The target is a DUF4129 domain-containing protein from Arenimonas, possibly just one domain of it.

Target sequence: MRGRPKPRDPLEAAWLAFTRRLRRAGLAKRPAEPPLSFGERLSALLPDQADPLRSLSQRYASWRYAPGQMSLDDKARLIAELRAYRPTAARARSGE

Starting nanobody, numbered sequentially rather than by an antibody scheme: QVQLVESGGGLVQAGDSLRLSCAASGRTSSIFAVAWFRQAPGKEREFVAAITWMSGITYYADSVRGRFTISKDNAKNTVNLRMNSLKSEDTAIYYCAATESYDIDEAERPDGYDYWGQGTQVTVSS

Predicted complex (target, then binder):
Amino acid sequence: MRGRPKPRDPLEAAWLAFTRRLRRAGLAKRPAEPPLSFGERLSALLPDQADPLRSLSQRYASWRYAPGQMSLDDKARLIAELRAYRPTAARARSGE
Amino acid sequence: QVQLVESGGGLVQAGDSLRLSCAASGRTSSIFAVAWFRQAPGKEREFVAAITWMSGITYYADSVRGRFTISKDNAKNTVNLRMNSLKSEDTAIYYCAATESYDIDEAERPDGYDYWGQGTQVTVSS
């Protein structure tokens, strides 16, 4: 019998938690939507947050494509920034 | 290894706007976040706003939320604080600070910052 699945990479875990927080704020990622496409869609919906949302999604997409190209320090920085982002403040474009 | 120089302070009237700039030089790639703190006479330094260096995630003290905007100009390695609807309570020396620490829980504390500018005076008169 095969053992239990291995734990997710910490960066993948931070990304998934980030997407869950966005889902709770009404900004769900679609299941098949690539991270880069998600970041661009969020940037259009939240123009005042476009810079962080593009930065986070572009860097995560790069890691998924070529994980060995990201230094340990760059990885730790991205994890910290994904954890730091809070979408509740970012929803206030229309005053809904 | 990081030097910070503030500019843009001055004397303005209540209701006016003012823009502060913080120019970073040296090993700026090591910066995780930049913040503005302020210190009124006889008071401790208090947090105003912060921005993460690479991604641009912003934080604000409740007393300035909606009135102040922090931003980063990547081409110039400059962090700006646009202050709208200024009040006499905003009178203080404004300090720019930078940290290399990834500890986001310390981002609103002066102790969380490794580098400091010399400050720029903002005075708001009625």
């Amino acid at each position: 019998m095969r053992g239990r699945p291995k734990p997710r990479d910490p960066l993948e875990a931070a990304w998934l938690a980030f997407t869950r927080r966005l889902r709770r704020a009404g900004l769900a990622k679609r299941p098949a939507e690539p991270p880069l496409s998600f970041g661009e869609r969020l940037s259009a919906l939240l123009p005042d947050q476009a810079d962080p949302l593009r930065s986070l999604s572009q860097r995560y997409a790069s890691w998924r494509y070529a994980p060995g190209q990201m230094s340990l320090d760059d990885k730790a920085r991205l994890i910290a920034e994904l954890r730091a982002y809070r979408p509740t403040a970012a929803r206030a474009r229309s005053g809904e | 290894q990081v030097q910070l120089v503030e500019s843009g302070g001055g004397l303005v009237q209540a209701g006016d706007s003012l823009r502060l700039s913080c120019a970073a030089s040296g090993r700026t790639s090591s910066i995780f976040a930049v913040a503005w703190f302020r210190q009124a006479p006889g008071k401790e330094r208090e947090f105003v706003a912060a921005i993460t260096w690479m991604s641009g995630i912003t934080y604000y003290a409740d007393s300035v939320r909606g009135r102040f905007t922090i931003s980063k100009d990547n081409a110039k390695n400059t962090v700006n604080l646009r202050m709208n609807s200024l009040k006499s309570e905003d009178t203080a020396i404004y300090y720019c600070a930078a940290t290399e620490s990834y500890d986001i829980d310390e981002a609103e504390r002066p102790d969380g910052y490794d580098y400091w500018g010399q400050g720029t005076q903002v005075t708001v008169s009625s």

Every structure and effect here is a computed prediction, with no experiment to confirm it.

Problem: The binder's Ser55, in CDR2, rests against target Pro52 and hydrogen-bonds to target Glu81 through both backbone and side chain. Should p.Ser55Met be considered a predicted gain-of-binding variant?

Solution: No, it loses a great deal of predicted binding, and no reliable complex emerges. Methionine lacks the hydroxyl that pairs with the glutamate, and its length probably crowds a spot suited to a small residue.

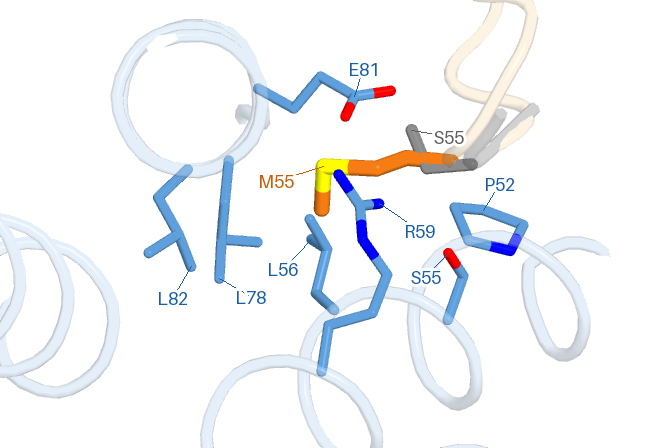
Binder p.Ser55Met on the earlier pose near target Pro52 and Glu81, with the old side chain gray, the new one orange and target residues blue. Each close-up shows one of several predicted models, with close polar atoms joined by dashes; the text follows the consensus of the predictions, so the two can differ.

Problem: In the binder's CDR1, Phe32 lies against target Arg77, Ala80 and Glu81. Does p.Phe32Arg improve predicted binding, or is it a liability?

Solution: It's a severe liability in the prediction, leaving the binder's placement uncertain. Arginine could in principle pair with Glu81, but it likely covers this surface less well than a ring and brings positive charge close to Arg77.

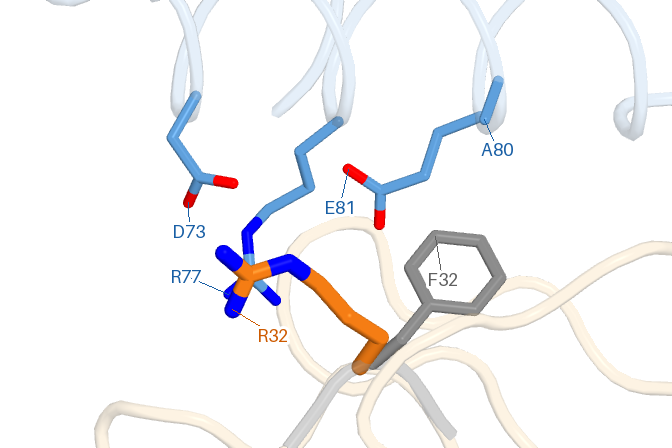
Binder p.Phe32Arg on the earlier pose, with target Arg77, Ala80 and Glu81.

Problem: The binder's Tyr102, in CDR3, hydrogen-bonds to target Asp73 and covers Ala76, Arg77 and Ala80. Say we engineer in p.Tyr102Asp. Gain, loss, or no real change in predicted binding?

Solution: A large loss, with no dependable pose. Aspartate is probably too short and polar to replace the ring over the two alanines, and its charge may be unwelcome near Asp73.

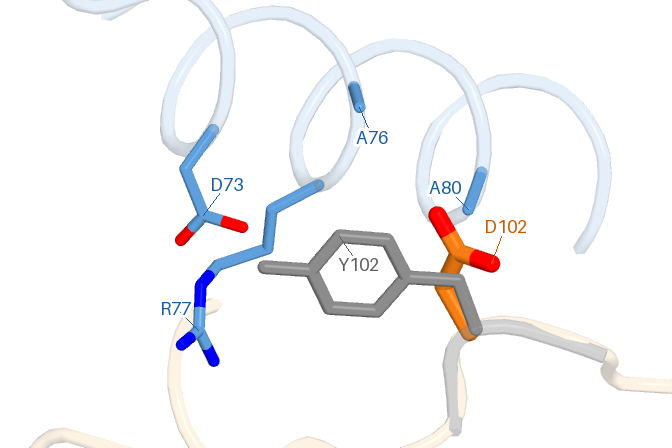
Binder p.Tyr102Asp on the earlier pose, with target Asp73, Ala76, Arg77 and Ala80.

Problem: Met54, in the binder's CDR2, nestles against target Arg59 and Arg77. Should p.Met54Trp count as a predicted gain-of-binding variant?

Solution: No, predicted binding falls sharply, and the variant cannot be placed with confidence. Tryptophan often stacks well on arginine, but here its broad, rigid rings may simply exceed the space available.

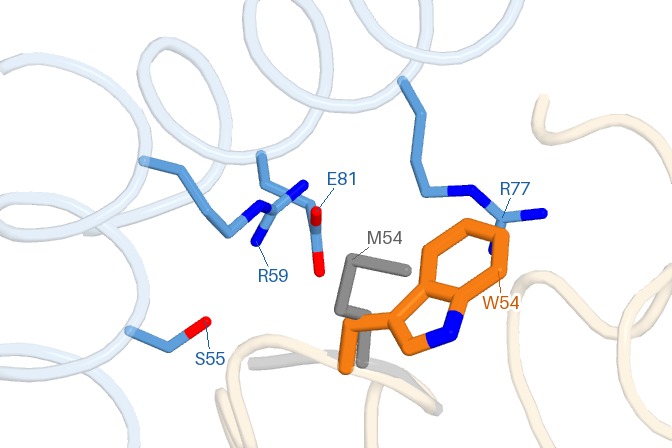
Binder p.Met54Trp on the earlier pose, with target Arg59 and Arg77.

Problem: Take the binder's Met54 again, with its contacts to target Arg59 and Arg77. Is p.Met54Ile expected to improve binding, or is it a liability?

Solution: It improves predicted binding, and this variant becomes the working design. Ile54 touches the same two arginines. Nearby, binder Ser55 trades its contact with target Pro52 for packing against Glu81, and binder Thr52 loses its hydrogen bond to Glu81. A compact, less flexible hydrophobic side chain plausibly fits better against the arginines' carbon stems.

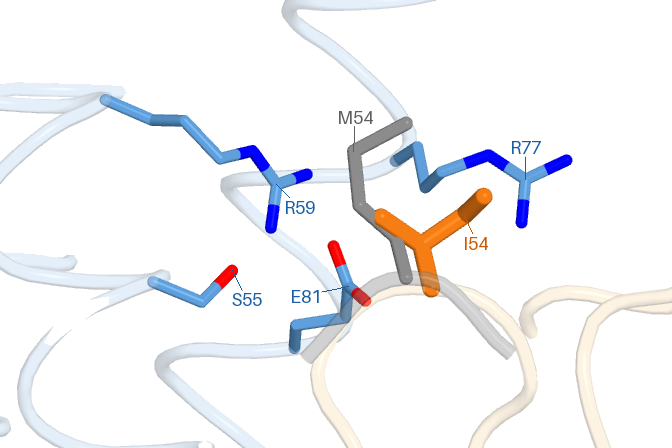
Binder p.Met54Ile, with target Arg59, Arg77 and Glu81.

Problem: The binder's Ile31, in CDR1, hydrogen-bonds to target Arg77 through its backbone. Say we introduce p.Ile31Gln. Is the prediction a gain, a loss, or no real change?

Solution: A heavy loss, and no trustworthy complex forms in the model. The contacts do not explain this, since glutamine has the same backbone. Perhaps isoleucine helps hold the loop in shape.

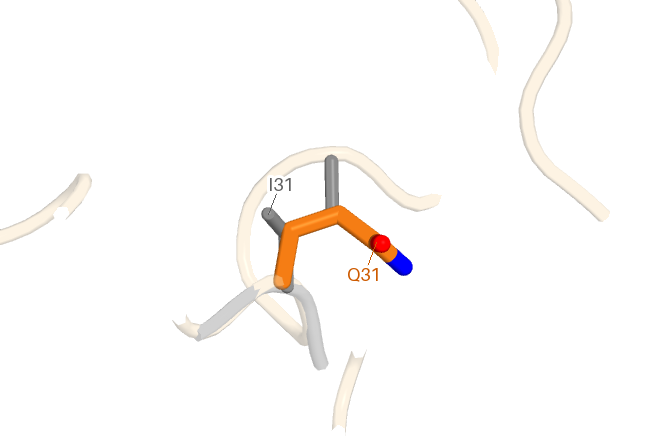
Binder p.Ile31Gln, with no target residue near enough to draw.

Problem: In the working design, Ile57 of CDR2 sits against target Glu81, Ala84 and Tyr85. Should p.Ile57Pro be considered a predicted gain-of-binding variant?

Solution: No, it loses much of its predicted binding, and its pose is unresolved. Proline offers less hydrophobic reach, removes a backbone NH and restricts the chain, so it may disturb both this contact and the surrounding loop.

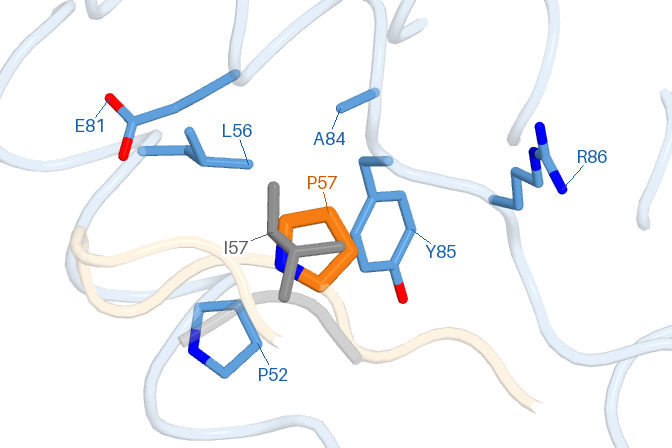
Binder p.Ile57Pro on the earlier pose, with target Glu81, Ala84 and Tyr85.

Problem: The binder's Ile104, in CDR3, touches target Ala84. Does p.Ile104Ala improve modelled binding, or is it a liability?

Solution: It's a major liability, with no convincing arrangement predicted for the pair. The target's alanine offers only a methyl group, so the binder presumably has to supply the bulk that closes the gap.

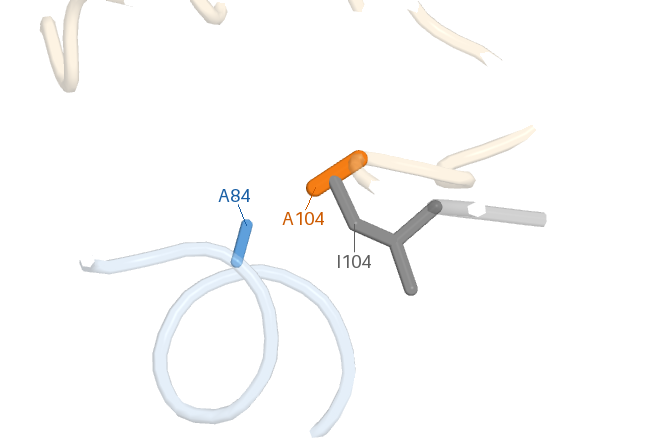
Binder p.Ile104Ala on the earlier pose, with target Ala84.

Problem: Say we instead engineer p.Ile104Val into the binder, at that same contact with target Ala84. Gain, loss, or no real change in predicted binding?

Solution: Loss, though less than with alanine. Val104 still reaches Ala84, but binder Ile57 no longer does. Binder Thr52 recovers its hydrogen bond to target Glu81, while binder Ser55 gives up packing on Glu81, touches target Pro52 and bonds to the target's own Ser55. Being one carbon shorter, valine probably fills the space less completely. Ile104 stays.

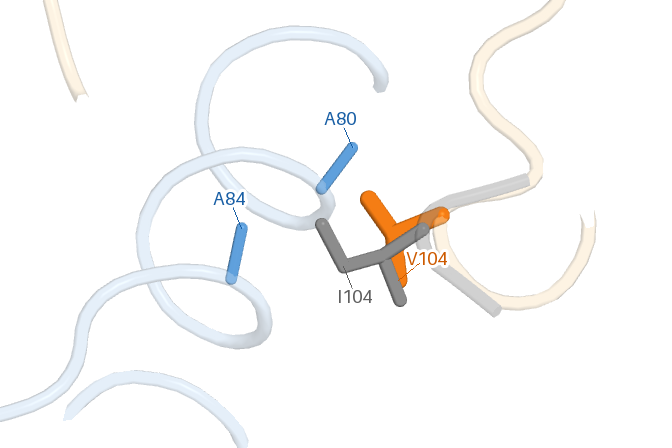
Binder p.Ile104Val, with target Ala80 and Ala84.

Problem: The binder's Tyr102 still bonds to target Asp73 and spans Ala76, Arg77 and Ala80. Should p.Tyr102Asn be considered a predicted gain-of-binding variant?

Solution: No, it loses predicted binding. Asn102 retains only the Ala80 contact. Binder Thr52 gains packing and a hydrogen bond with target Glu81, and binder Ser55 bonds to target Ser55, but these do not compensate. Asparagine fares better than aspartate, which suggests that charge matters as well as lost coverage.

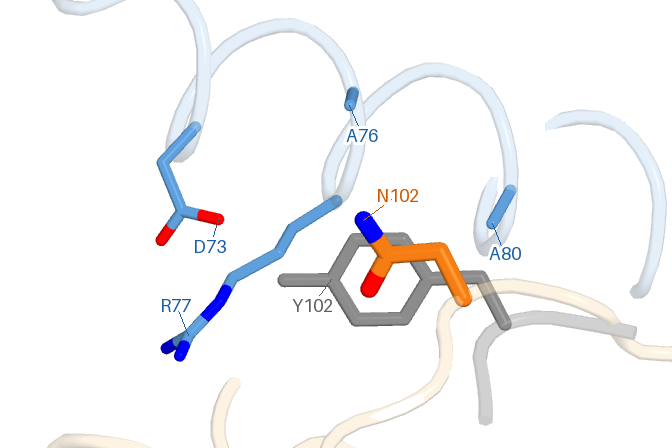
Binder p.Tyr102Asn, with target Asp73, Ala76, Arg77 and Ala80.

Problem: In the working design, Ser55 presses against target Glu81 and hydrogen-bonds to it through backbone and side chain. Does p.Ser55Val improve predicted binding, or is it a liability?

Solution: It's a serious liability, and the model finds no credible pose. Valine is much shorter than methionine yet also fares badly. Both remove the hydroxyl and put a larger, nonpolar group beside a carboxylate, which is the likely cost.

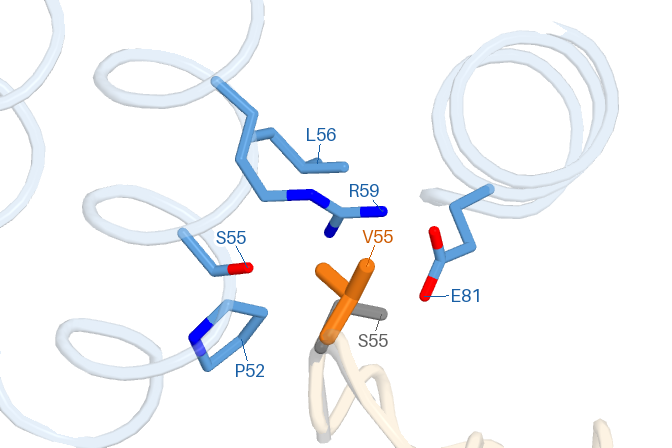
Binder p.Ser55Val on the earlier pose, with target Pro52, Arg59 and Glu81.

Problem: The working design's Thr52, in CDR2, only grazes target Glu81. Say we engineer in p.Thr52His. Gain, loss, or no real change in predicted binding?

Solution: A steep loss, with the binder's position left in doubt. So faint a contact hardly accounts for that. There may be no room for a ring here, or threonine may support the shape of CDR2.

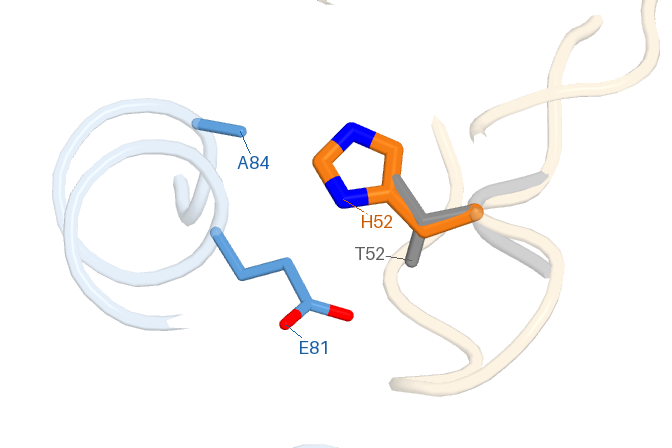
Binder p.Thr52His on the earlier pose, with target Glu81 and Ala84.

Problem: Consider again the binder's Tyr102, hydrogen-bonded to target Asp73 and lying over Ala76, Arg77 and Ala80. Should p.Tyr102His be considered a predicted gain-of-binding variant?

Solution: Yes, it gains predicted binding, and His102 joins Ile54 in the working design. Histidine keeps all three packing contacts while giving up the bond to Asp73. Compared with aspartate and asparagine, this suggests that a flat ring matters more than that hydrogen bond. Why the smaller ring surpasses tyrosine is not evident from the contacts.

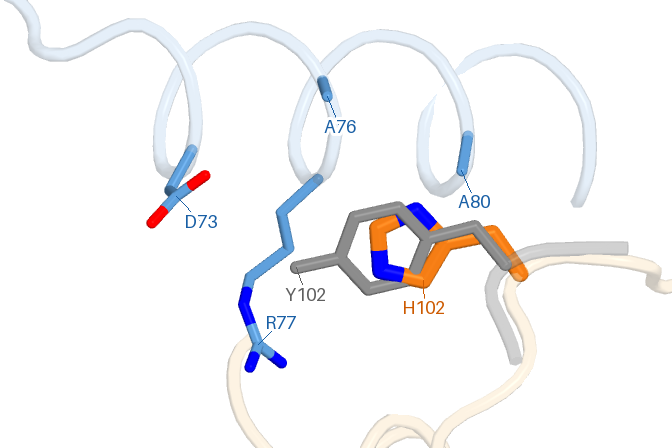
Binder p.Tyr102His, with target Asp73, Ala76, Arg77 and Ala80.

Problem: The binder's Gly56, in CDR2, just brushes target Pro52. Does p.Gly56Leu improve predicted binding, or is it a liability?

Solution: It improves predicted binding, so the working design takes on Leu56 too. The new side chain rests against target Asp51. Leucine cannot pair with that residue's charge, so the benefit probably comes from added contact surface where glycine offers almost none.

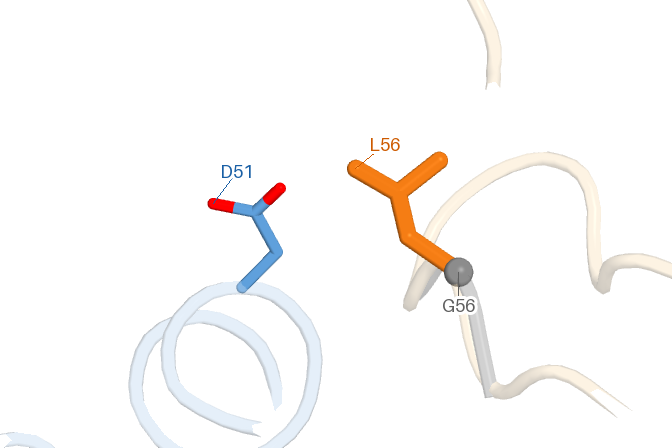
Binder p.Gly56Leu, with target Asp51.

Problem: The binder's Ile31 still meets target Arg77 through a backbone hydrogen bond. Say we introduce p.Ile31Met. Gain, loss, or no real change in modelled binding?

Solution: Loss. Met31 preserves the bond, so the contacts leave the drop unexplained. Methionine does less harm than glutamine, which would fit a role for a hydrophobic, preferably branched, side chain in supporting CDR1.

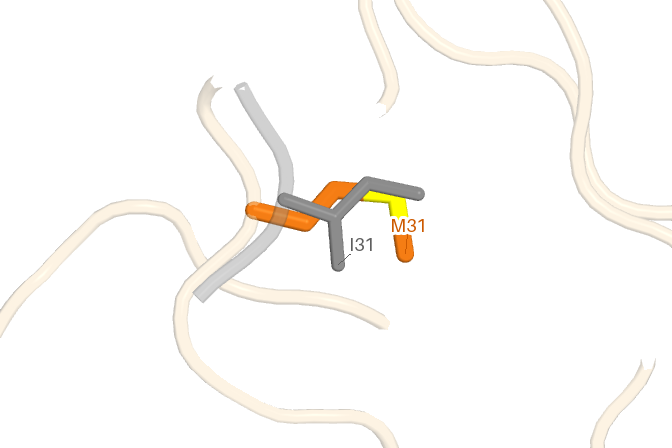
Binder p.Ile31Met, with no target residue within drawing range.

Problem: The working design's Thr52 now has no consistent contact with the target. Should p.Thr52Gln be considered a predicted gain-of-binding variant?

Solution: No, predicted binding drops far, and no well-defined complex results. Flexible glutamine does as poorly as rigid histidine. Both are larger than threonine and lack its branching next to the backbone, so crowding or a distorted loop is a reasonable guess.

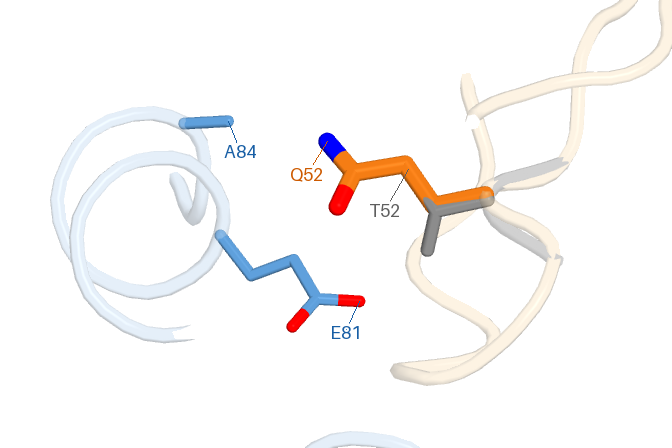
Binder p.Thr52Gln on the earlier pose, with target Glu81 and Ala84.

Problem: The binder's Ile54 leans on target Arg59 and Arg77. Is p.Ile54Ser predicted to improve binding, or is it a liability?

Solution: It's a large liability in the model. Ser54 makes a hydrogen bond to Arg77 but loses the packing against both arginines. Taken with tryptophan and methionine, this points to a site that prefers medium hydrophobic bulk, for which a polar bond is a poor substitute.

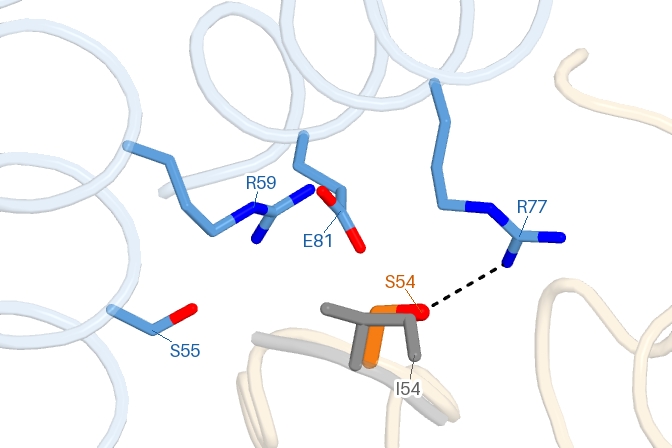
Binder p.Ile54Ser, with target Arg59 and Arg77.

Problem: The binder's His102 covers target Ala76, Arg77 and Ala80. Say we engineer in p.His102Gln. Gain, loss, or no real change in predicted binding?

Solution: Loss. Like asparagine, Gln102 touches only Ala80. An amide can mimic some of histidine's hydrogen bonding, but apparently not the broad face that a ring lays on this helix. His102 stays.

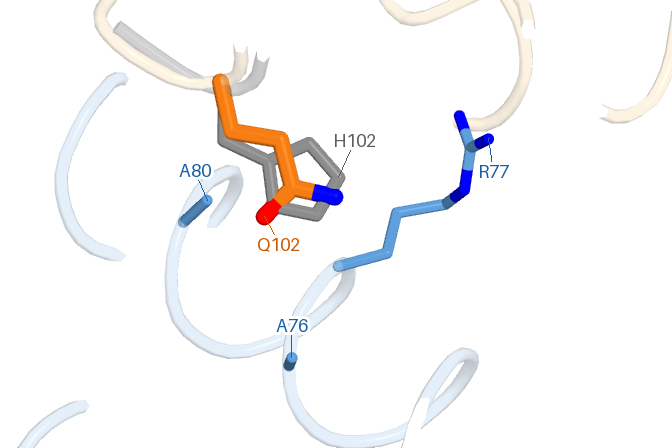
Binder p.His102Gln, with target Ala76, Arg77 and Ala80.

Problem: The binder's Ser29, in CDR1, makes a backbone hydrogen bond to target Arg77. Should p.Ser29Leu be considered a predicted gain-of-binding variant?

Solution: No, it loses predicted binding by a wide margin. Leu29 keeps the backbone bond, and new hydrogen bonds even appear, from binder Thr52 to target Glu81 and from binder Ser55 to target Ser55 and Arg59. The contacts therefore do not explain the loss; leucine may suit the loop's conformation poorly.

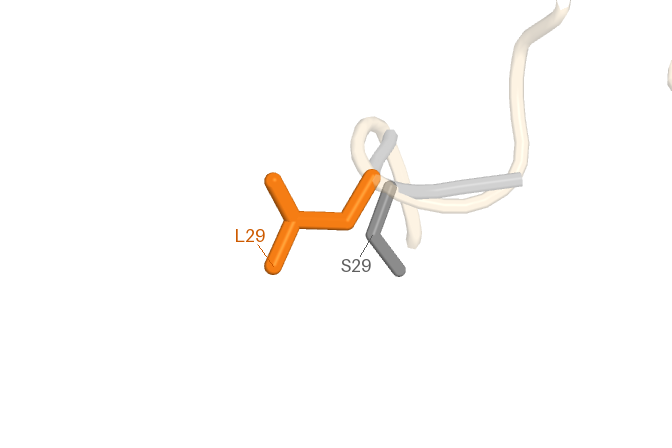
Binder p.Ser29Leu, with no target residue close enough to show.

The best design overall carries p.Met54Ile, p.Gly56Leu and p.Tyr102His. It is predicted to bind far better than the starting nanobody, and its interface is modelled with confidence.

Final sequence: QVQLVESGGGLVQAGDSLRLSCAASGRTSSIFAVAWFRQAPGKEREFVAAITWISLITYYADSVRGRFTISKDNAKNTVNLRMNSLKSEDTAIYYCAATESHDIDEAERPDGYDYWGQGTQVTVSS

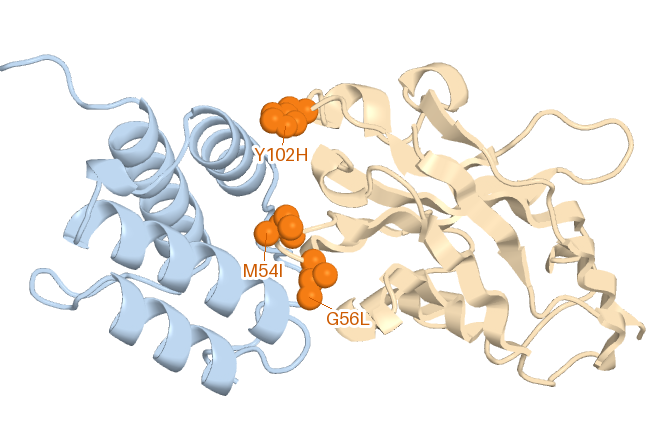
The whole final complex, with the target pale blue, the binder pale orange and the side chains that differ from the start as orange spheres.

What does this target want from a binder? The predictions favor close packing along the target's stretch from Ala76 to Tyr85, with hydrogen bonds centered on Arg77 and Glu81. Rings suit binder positions 32 and 102: phenylalanine over target Arg77, Ala80 and Glu81, and histidine over Ala76, Arg77 and Ala80. Medium-sized aliphatic residues suit the binder elsewhere, with Ile54 against target Arg59 and Arg77, Leu56 against Asp51, Ile57 against Glu81 and Tyr85, and Ile104 against Ala84.

On the polar side, the predictions favor the small hydroxyl of binder Ser55 facing target Glu81. Binder Tyr59, which is never varied, bonds to the backbone of target Ala84 and touches Arg86. Binder Ser29 and Ile31, whose backbones hold target Arg77, are best left alone, as is Thr52 despite its lack of steady contact.

In the binder, the predictions disfavor replacing the rings with charged or amide side chains, tryptophan or serine at 54, nonpolar residues at 55, proline at 57 and shorter side chains at 104. Extra hydrogen bonds are no guarantee of progress, since several variants add them and are still predicted to bind less well.